Substitutions in a nanobody directed at a Bacteroidales antibiotic biosynthesis monooxygenase

The surface covered by the binder consisted of a group of β-strands and an adjoining helical stretch, where hydrophobic side chains lay among charged ones. The target was an antibiotic biosynthesis monooxygenase from Bacteroidales, possibly a single domain of it, and the binder was a 121-residue nanobody. All structures and binding outcomes described here were computed, and none was measured.

Target sequence: MVRLNVSLITETEENAKKLEEVATELVAFSLRDKGCIDYDLYRSKTNNDRFLIIETWNSEEDLKAHSESDHFKRLVPEMEKLSKMTLEKFNF

Starting nanobody: QVQLVESGGGLVQAGGSLRLSCTASGYISGINRMAWYRQAPGKERELVAAIRLFGGAKYADSVKGRFTISRDNTKNTVSLQMDSLKPEDTAVYYCNAAVARGPFAPDDEFWGQGTQVTVSS

Co-folded model of the target and the binder:
Amino acid sequence: MVRLNVSLITETEENAKKLEEVATELVAFSLRDKGCIDYDLYRSKTNNDRFLIIETWNSEEDLKAHSESDHFKRLVPEMEKLSKMTLEKFNF
Amino acid sequence: QVQLVESGGGLVQAGGSLRLSCTASGYISGINRMAWYRQAPGKERELVAAIRLFGGAKYADSVKGRFTISRDNTKNTVSLQMDSLKPEDTAVYYCNAAVARGPFAPDDEFWGQGTQVTVSS
């Protein structure tokens, strides 16, 4: 299985609100992707500029297919315009 | 800790092409931005191209339309395709990577040793 921790830091509250909208749509579509076990967005209660997406995928192949999806290609570039994104990947 | 290894430099005639490659090795988690810089003799090191985690790229004006940066996140590799090379592109090219120490910590920057690109007229 694959775990991803995706960290997002925004520079402004305007960007944070837009990021919530875009990332919420990404969550909704990603939960229906083959091999998606869990996928959700979190906003820090102690640092208003910090978001986390935690993803669990059944396989690297399923994760790769997700990264090639229409919703990924449409939404993730918008999120990268709005925030500094960092990814940590774990195989288990 | 993190080591960057460049390859693909050399001597080429004006109008020619080269492909630079850089692979990050060691303990690697959280590579964010990867980039190519260059430094010509007597000049300051300058950004050539940078690529973000999911493919957002930017280029120096002097190389736009001629150079293409790409990355392979499964291999932690960044490449620079350099087409229509000019003598003014002659420089040492350095690979650069920003690596997160934690999910929200500031990045550490790592540099390669550099690879010489020489464009003859």
């Amino acid at each position: 299985m694959v775990r991803l921790n995706v960290s997002l830091i925004t520079e402004t509250e305007e960007n944070a609100k837009k990021l919530e909208e875009v990332a919420t749509e990404l969550v909704a579509f990603s939960l229906r992707d083959k091999g998606c076990i869990d996928y959700d967005l979190y906003r820090s209660k102690t640092n208003n500029d910090r978001f986390l997406i935690i993803e669990t995928w059944n396989s690297e192949e399923d994760l790769k297919a997700h990264s090639e999806s229409d919703h990924f290609k449409r939404l993730v570039p918008e999120m990268e315009k709005l925030s500094k994104m960092t990814l940590e990947k774990f195989n288990f | 800790q993190v080591q960057l290894v460049e390859s693909g430099g050399g001597l080429v005639q004006a109008g020619g092409s080269l492909r630079l490659s850089c692979t990050a090795s060691g303990y690697i988690s959280g590579i964010n931005r990867m980039a190519w810089y260059r430094q010509a003799p007597g000049k300051e090191r300058e950004l050539v191209a940078a690529i973000r985690l999911f493919g957002g790229a930017k280029y120096a004006d002097s190389v736009k339309g001629r150079f293409t940066i790409s990355r392979d996140n499964t291999k932690n590799t960044v490449s620079l395709q350099m087409d229509s090379l000019k003598p003014e592109d002659t420089a040492v090219y350095y690979c650069n990577a920003a690596v997160a120490r934690g999910p929200f910590a500031p990045d550490d920057e790592f540099w390669g040793q550099g690879t010489q690109v020489t464009v003859s007229s």

Residues are numbered sequentially along each chain, not by an antibody scheme. At the start, N32 in the binder's CDR1 rested against target T86. In CDR2, R52, L53 and F54 all hydrogen-bonded to target E80. L53 also lay against target T86 and L87, and the F54 ring sat among target F72, V76, E80 and M85. In CDR3, the P103 backbone bonded to target S7, F104 covered target S7, I9, R50 and F51, and D107 formed a salt bridge with target K84. Each step applied substitutions to the best design so far, called the parent.

Step 1. The F54M+D107Y change was predicted to hurt binding severely. The variant could not be placed reliably on the target, so its contacts were unknown. Methionine replaced a rigid CDR2 ring with a flexible chain, and tyrosine removed the CDR3 charge that had paired with target K84. Either could have been responsible.

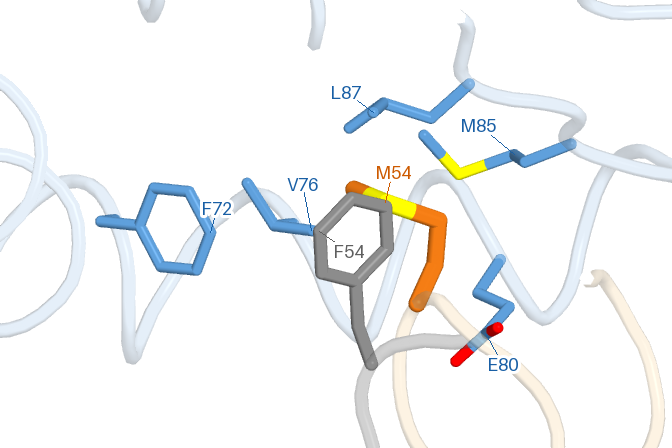
F54M, with the variant laid onto the parent's pose near target F72, V76, E80, M85 and L87; the old side chain is gray, the new one orange and the target's residues blue. Throughout, dashed lines are the polar contacts of just the one model drawn; some don't hold up in repeat predictions, and the text doesn't count them.

Step 2. When N32R+F104L was introduced, predicted binding was greatly weakened. No dependable pose emerged. Arginine may have been too long for the place N32 occupied against target T86, while leucine offered the strand surface around target I9 and F51 a branched side chain in place of a flat ring.

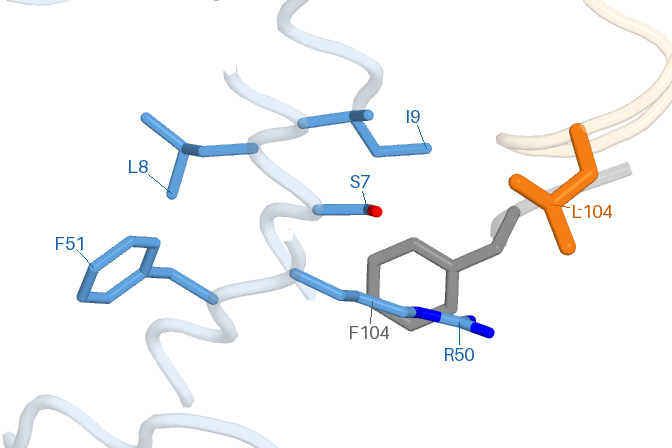
F104L beside target S7, L8, I9, R50 and F51.

Step 3. There was reason to expect that S29D+F104L made binding much weaker. The pose was again uncertain. S29, in CDR1, had only grazed target E88, and an aspartate there might have been repelled by that acid. F104L had now appeared in two large losses, which cast suspicion on it, although it was never tested alone.

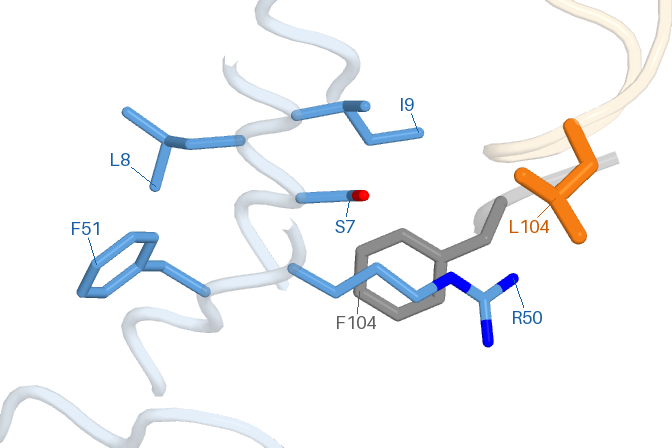
F104L, from the S29D+F104L variant, beside target S7, L8, I9, R50 and F51.

Step 4. Carrying R52G+F54Y, the binder was predicted to engage the target less readily. Its position could not be settled. Glycine removed the side chain that had bonded to the backbone of target E80, and tyrosine brought a hydroxyl toward the greasy patch of target F72, V76 and M85. Both were plausible costs.

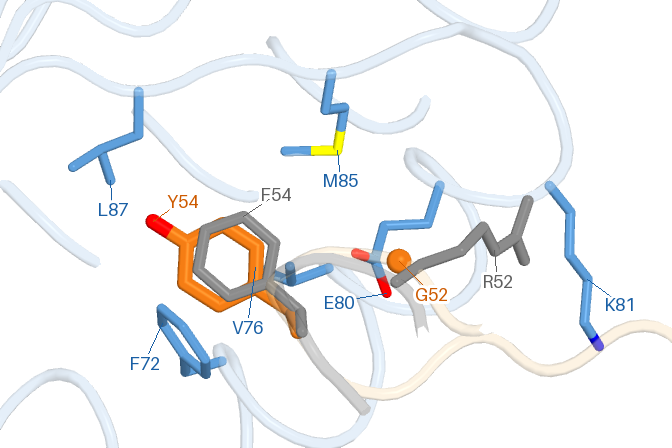
R52G and F54Y near target F72, V76, E80, K81 and M85.

Step 5. After G56L+F104G, the binder showed approximate parity with the parent in predicted affinity. In CDR2, G56 had only brushed target E80, whereas L56 bonded to it through the backbone and lay against target E80 and K81. G104 made no consistent contact, but binder P103 now rested on target I9, N47 and D49, and binder R52 lost its packing against target E80. The new contacts may have offset the missing ring. F104 was therefore dispensable in this combination, and loss of the ring could not by itself explain steps 2 and 3. The starting design remained the parent.

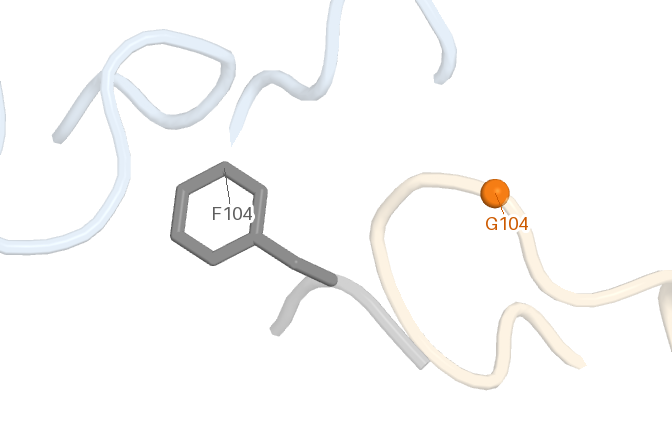
F104G, with the parent laid onto the new pose and no target residue close enough to be drawn.

Step 6. With G30R+R52K introduced, the predicted affinity rose. G30, in CDR1, had made only glancing contact with target T86 and L87. R30 lay along target T86 and E88 and formed a salt bridge with E88, a natural pairing for a long basic side chain beside an exposed acid. K52 kept arginine's packing and hydrogen bond at target E80. The contacts pointed to R30 as the likelier source of the gain, though the substitutions were not separated. This variant became the parent.

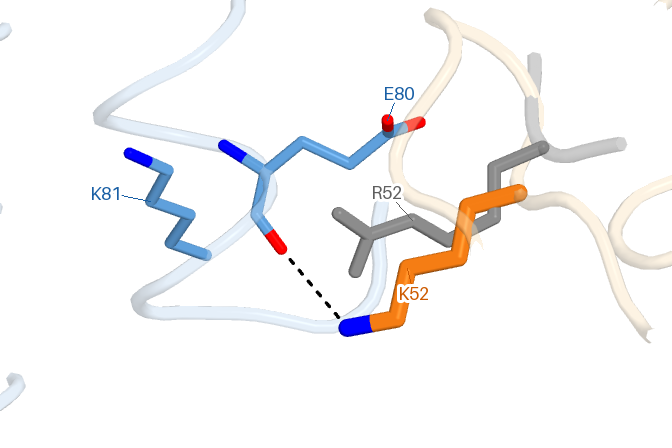
R52K beside target E80 and K81.

Step 7. The K52R+G55R change was predicted to impair binding heavily. No reliable pose was found. Arginine at 52 had been compatible with the starting interface, which made G55R the stronger suspect. G55 had bonded to target E80 through its backbone, and a long cation there might have strained the loop or been repelled by target K81.

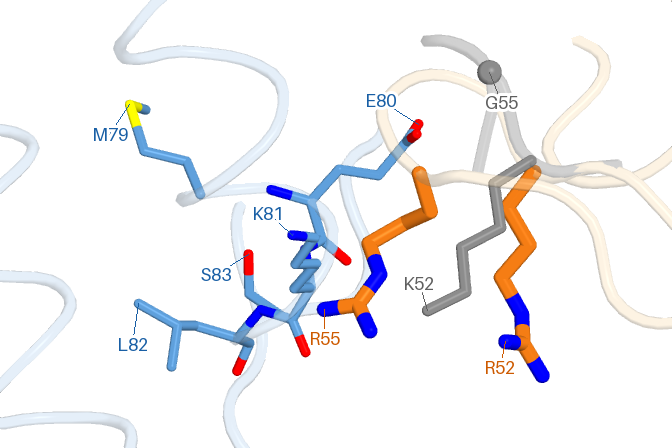
K52R and G55R, with the variant laid onto the parent's pose near target M79, E80, K81, L82 and S83.

Step 8. When L53Y+F54N was introduced, modelled binding was sharply weakened. The variant had no well-defined placement. Asparagine put a small polar amide where phenylalanine had met hydrophobic target residues, and a bulky tyrosine at 53 may have disturbed the backbone bond to target E80.

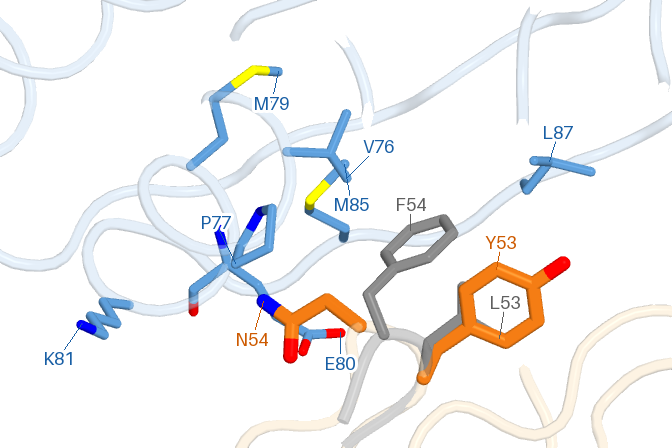
L53Y and F54N, with the variant laid onto the parent's pose near target V76, E80, M85 and L87.

Step 9. L53F+G56E was expected to make binding weaker. Both positions kept their backbone bonds to target E80, and E56 added packing against target E80 and K81. Binder A105 also gained a backbone bond to target K84. However, binder R30 now lay against target L87 and lost both its packing and its salt bridge with target E88. That loss, or the placing of an acid beside target E80, may have outweighed the additions.

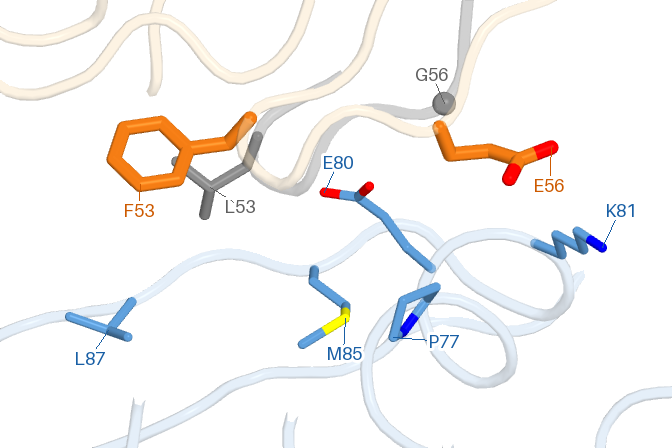
L53F and G56E near target P77, E80, K81, M85 and L87.

Step 10. Bearing F54T+A100K, the binder was predicted to bind far less readily. Its pose was unresolved. Threonine was probably too small and polar to cover the patch that F54 had occupied. In CDR3, A100 had lightly touched target T86, and lysine added length and charge where there may have been little room.

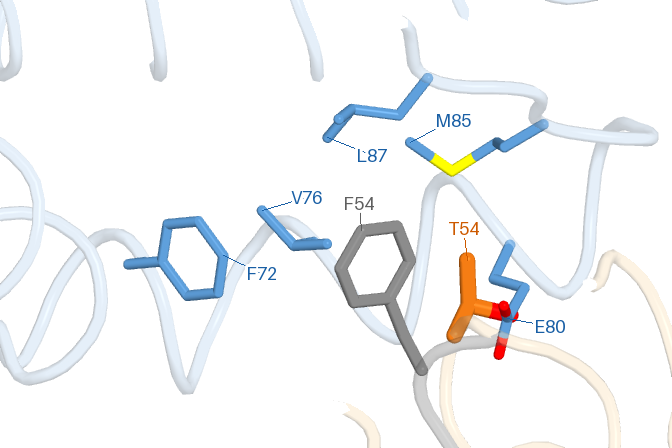
F54T, with the variant laid onto the parent's pose near target F72, V76, E80, M85 and L87.

Step 11. After L53H+P103H, the binder showed a large loss in computed affinity. No trustworthy pose was available to explain it. In the parent, L53 had bonded to target E80 through its backbone, and P103 had just skimmed target S7, T86 and E88. Because proline restricts the backbone, its replacement might have loosened CDR3, while histidine at 53 brought a polar ring near target M85 and L87.

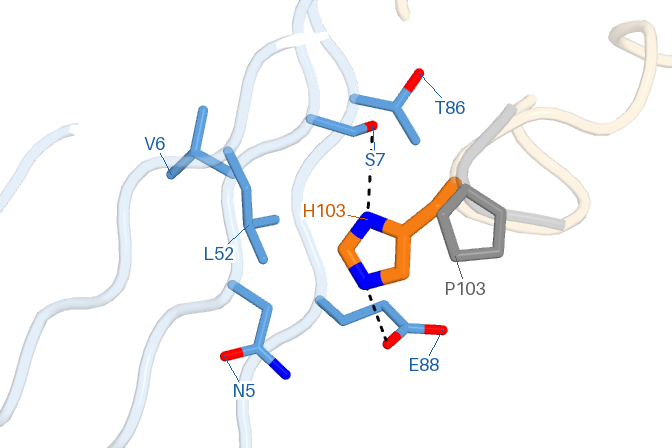
P103H near target N5, V6, S7, T86 and E88.

Step 12. With F54W+F104T introduced, the predicted affinity fell steeply. The variant could not be positioned with certainty. Tryptophan was aromatic, but may have been too large for the space between target F72, V76 and M85. Threonine removed the CDR3 ring, with nothing like the L56 of step 5 to compensate.

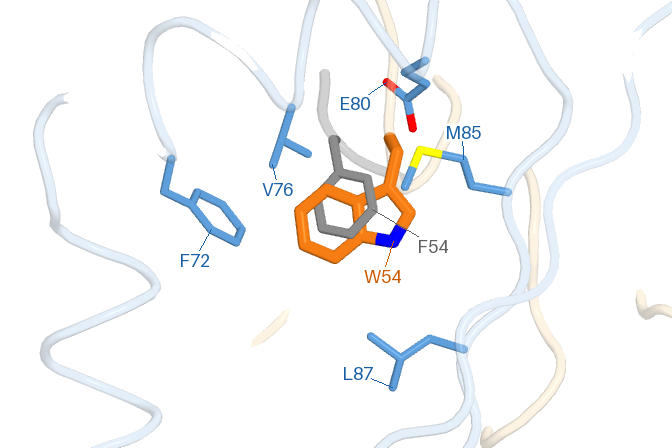
F54W, with the variant laid onto the parent's pose near target F72, V76, E80, M85 and L87.

Step 13. The G55I+G56N change was predicted to hurt binding. Both glycines had bonded to target E80 through their backbones. I55 instead rested on target P77, while N56 hydrogen-bonded to target E80 and the P77 backbone and lay against target K81. Binder L53 gained packing with target M85 and T86, but binder N32 lost a hydrogen bond to T86. The contacts did not clearly explain the decline, although exchanging the glycines' backbone bonds for side-chain contacts may have been a poor trade.

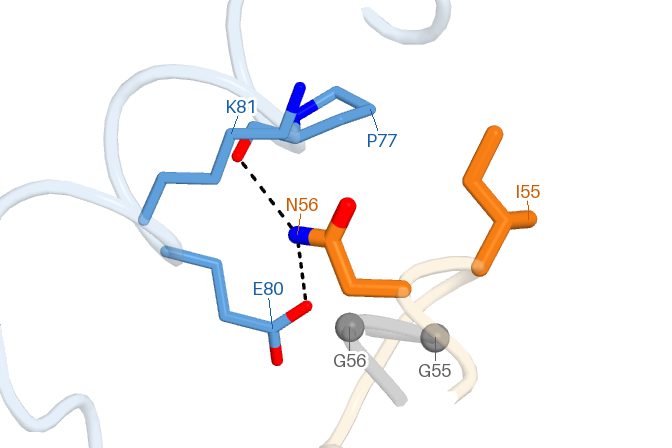
G55I and G56N beside target P77, E80 and K81.

Step 14. When L53P+F104S was introduced, predicted binding was greatly reduced. No credible pose was obtained. Proline has no amide hydrogen and constrains the chain, so it could have disrupted the backbone bond from position 53 to target E80. Serine also left little to cover target I9 and F51.

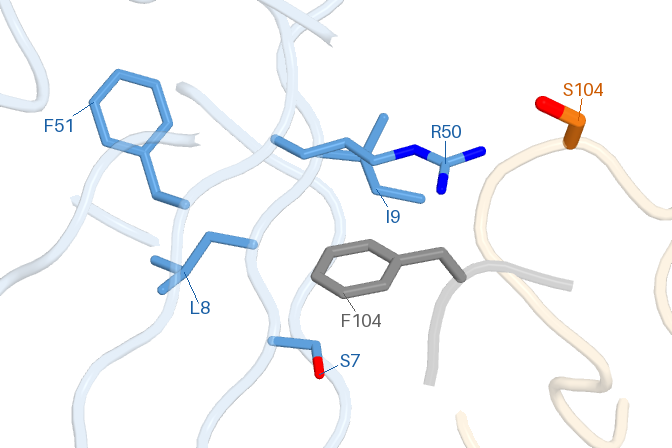
F104S, with the variant laid onto the parent's pose near target S7, L8, I9, R50 and F51.

Step 15. There were grounds to expect that K52R+F54W made binding weaker. The pose was uncertain, though the decline was milder than in step 12. K52R merely restored the starting residue beside target E80, and F104 was intact, which strengthened the inference that tryptophan fitted the F54 site poorly.

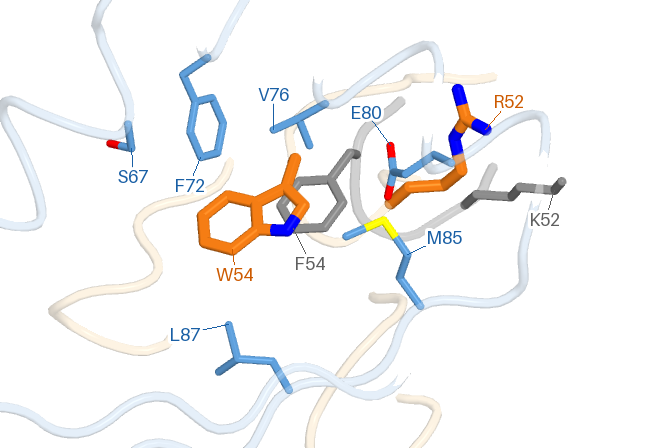
K52R and F54W near target F72, V76, E80, M85 and L87.

Step 16. With L53W+F54R in place, the binder was predicted to bind much less readily. It found no consistent placement. Arginine put a charge where a ring had met target F72, V76 and M85, and any attraction to target E80 was apparently insufficient. Tryptophan at 53 may have added crowding.

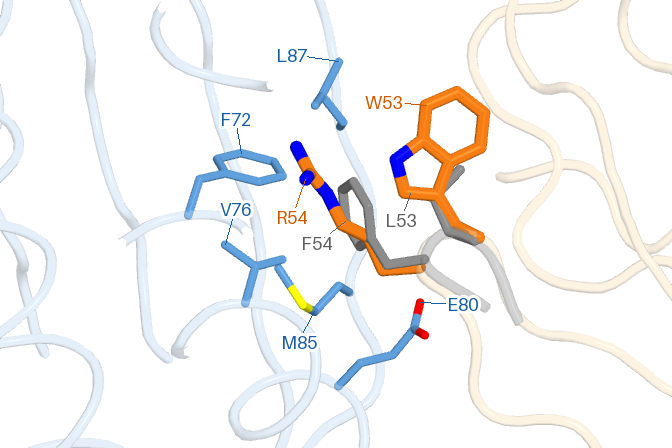
L53W and F54R, with the variant laid onto the parent's pose near target F72, V76, E80, M85 and L87.

Step 17. After S29N+L53I, the binder showed a large gain in predicted affinity over the parent. S29 had made only marginal contact with target L87, whereas N29 lay against target E88 and hydrogen-bonded to the backbone of target K89. I53 kept the backbone bond to target E80 and added packing against target M85 and L87, and binder F54 now reached L87 as well. The amide seemed well suited to an exposed strand backbone, and the branched isoleucine to the hydrophobic residues nearby. Their separate contributions were unknown, and both were kept.

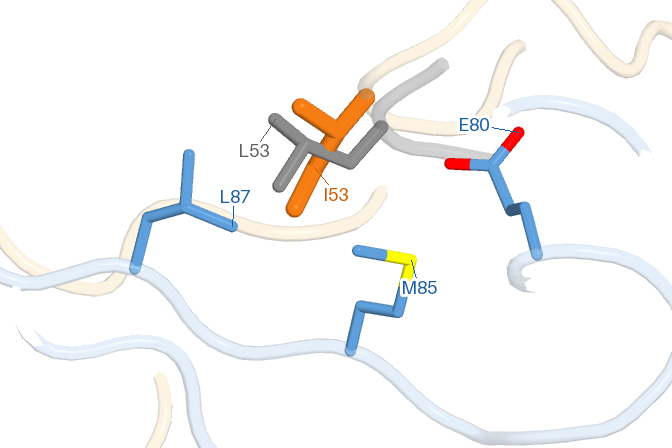
L53I beside target E80, M85 and L87.

The best design overall was that of step 17, which carried S29N+G30R+R52K+L53I. Its predicted binding was far better than that of the starting nanobody, although the modelled interface was only moderately certain.

Final nanobody: QVQLVESGGGLVQAGGSLRLSCTASGYINRINRMAWYRQAPGKERELVAAIKIFGGAKYADSVKGRFTISRDNTKNTVSLQMDSLKPEDTAVYYCNAAVARGPFAPDDEFWGQGTQVTVSS

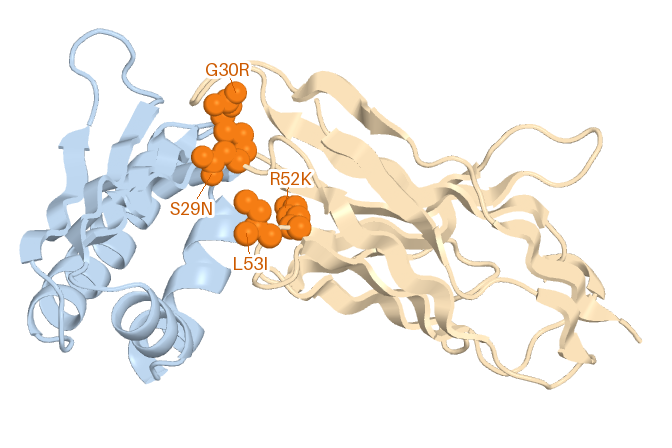
The whole final complex, with the target pale blue, the binder pale orange and the side chains that differ from the start shown as orange spheres.

The predictions favored a binder that gripped the hydrophobic patch beside target E80 with CDR2 and followed the neighboring strand with CDR1. In CDR2, they favored phenylalanine at 54 against target F72, V76, M85 and L87, isoleucine at 53 against target M85 and L87, and lysine at 52 against target E80. Backbone bonds to E80 accompanied this packing, and glycine remained the safest choice at 55 and 56. In CDR1, they favored an amide at 29 for the target K89 backbone, arginine at 30 for target E88, and asparagine at 32 for target T86. CDR3 completed the interface with P103 at target S7, D107 at target K84, and F104 over target I9, R50 and F51, although that ring could be spared in one combination.

The predictions argued most consistently against replacing F54, since every variant that did so fared worse. They also disfavored aromatic residues or proline at 53, large residues at 55, and changes that pulled R30 away from target E88. Because substitutions were always made in pairs, these preferences remain inferences about individual positions.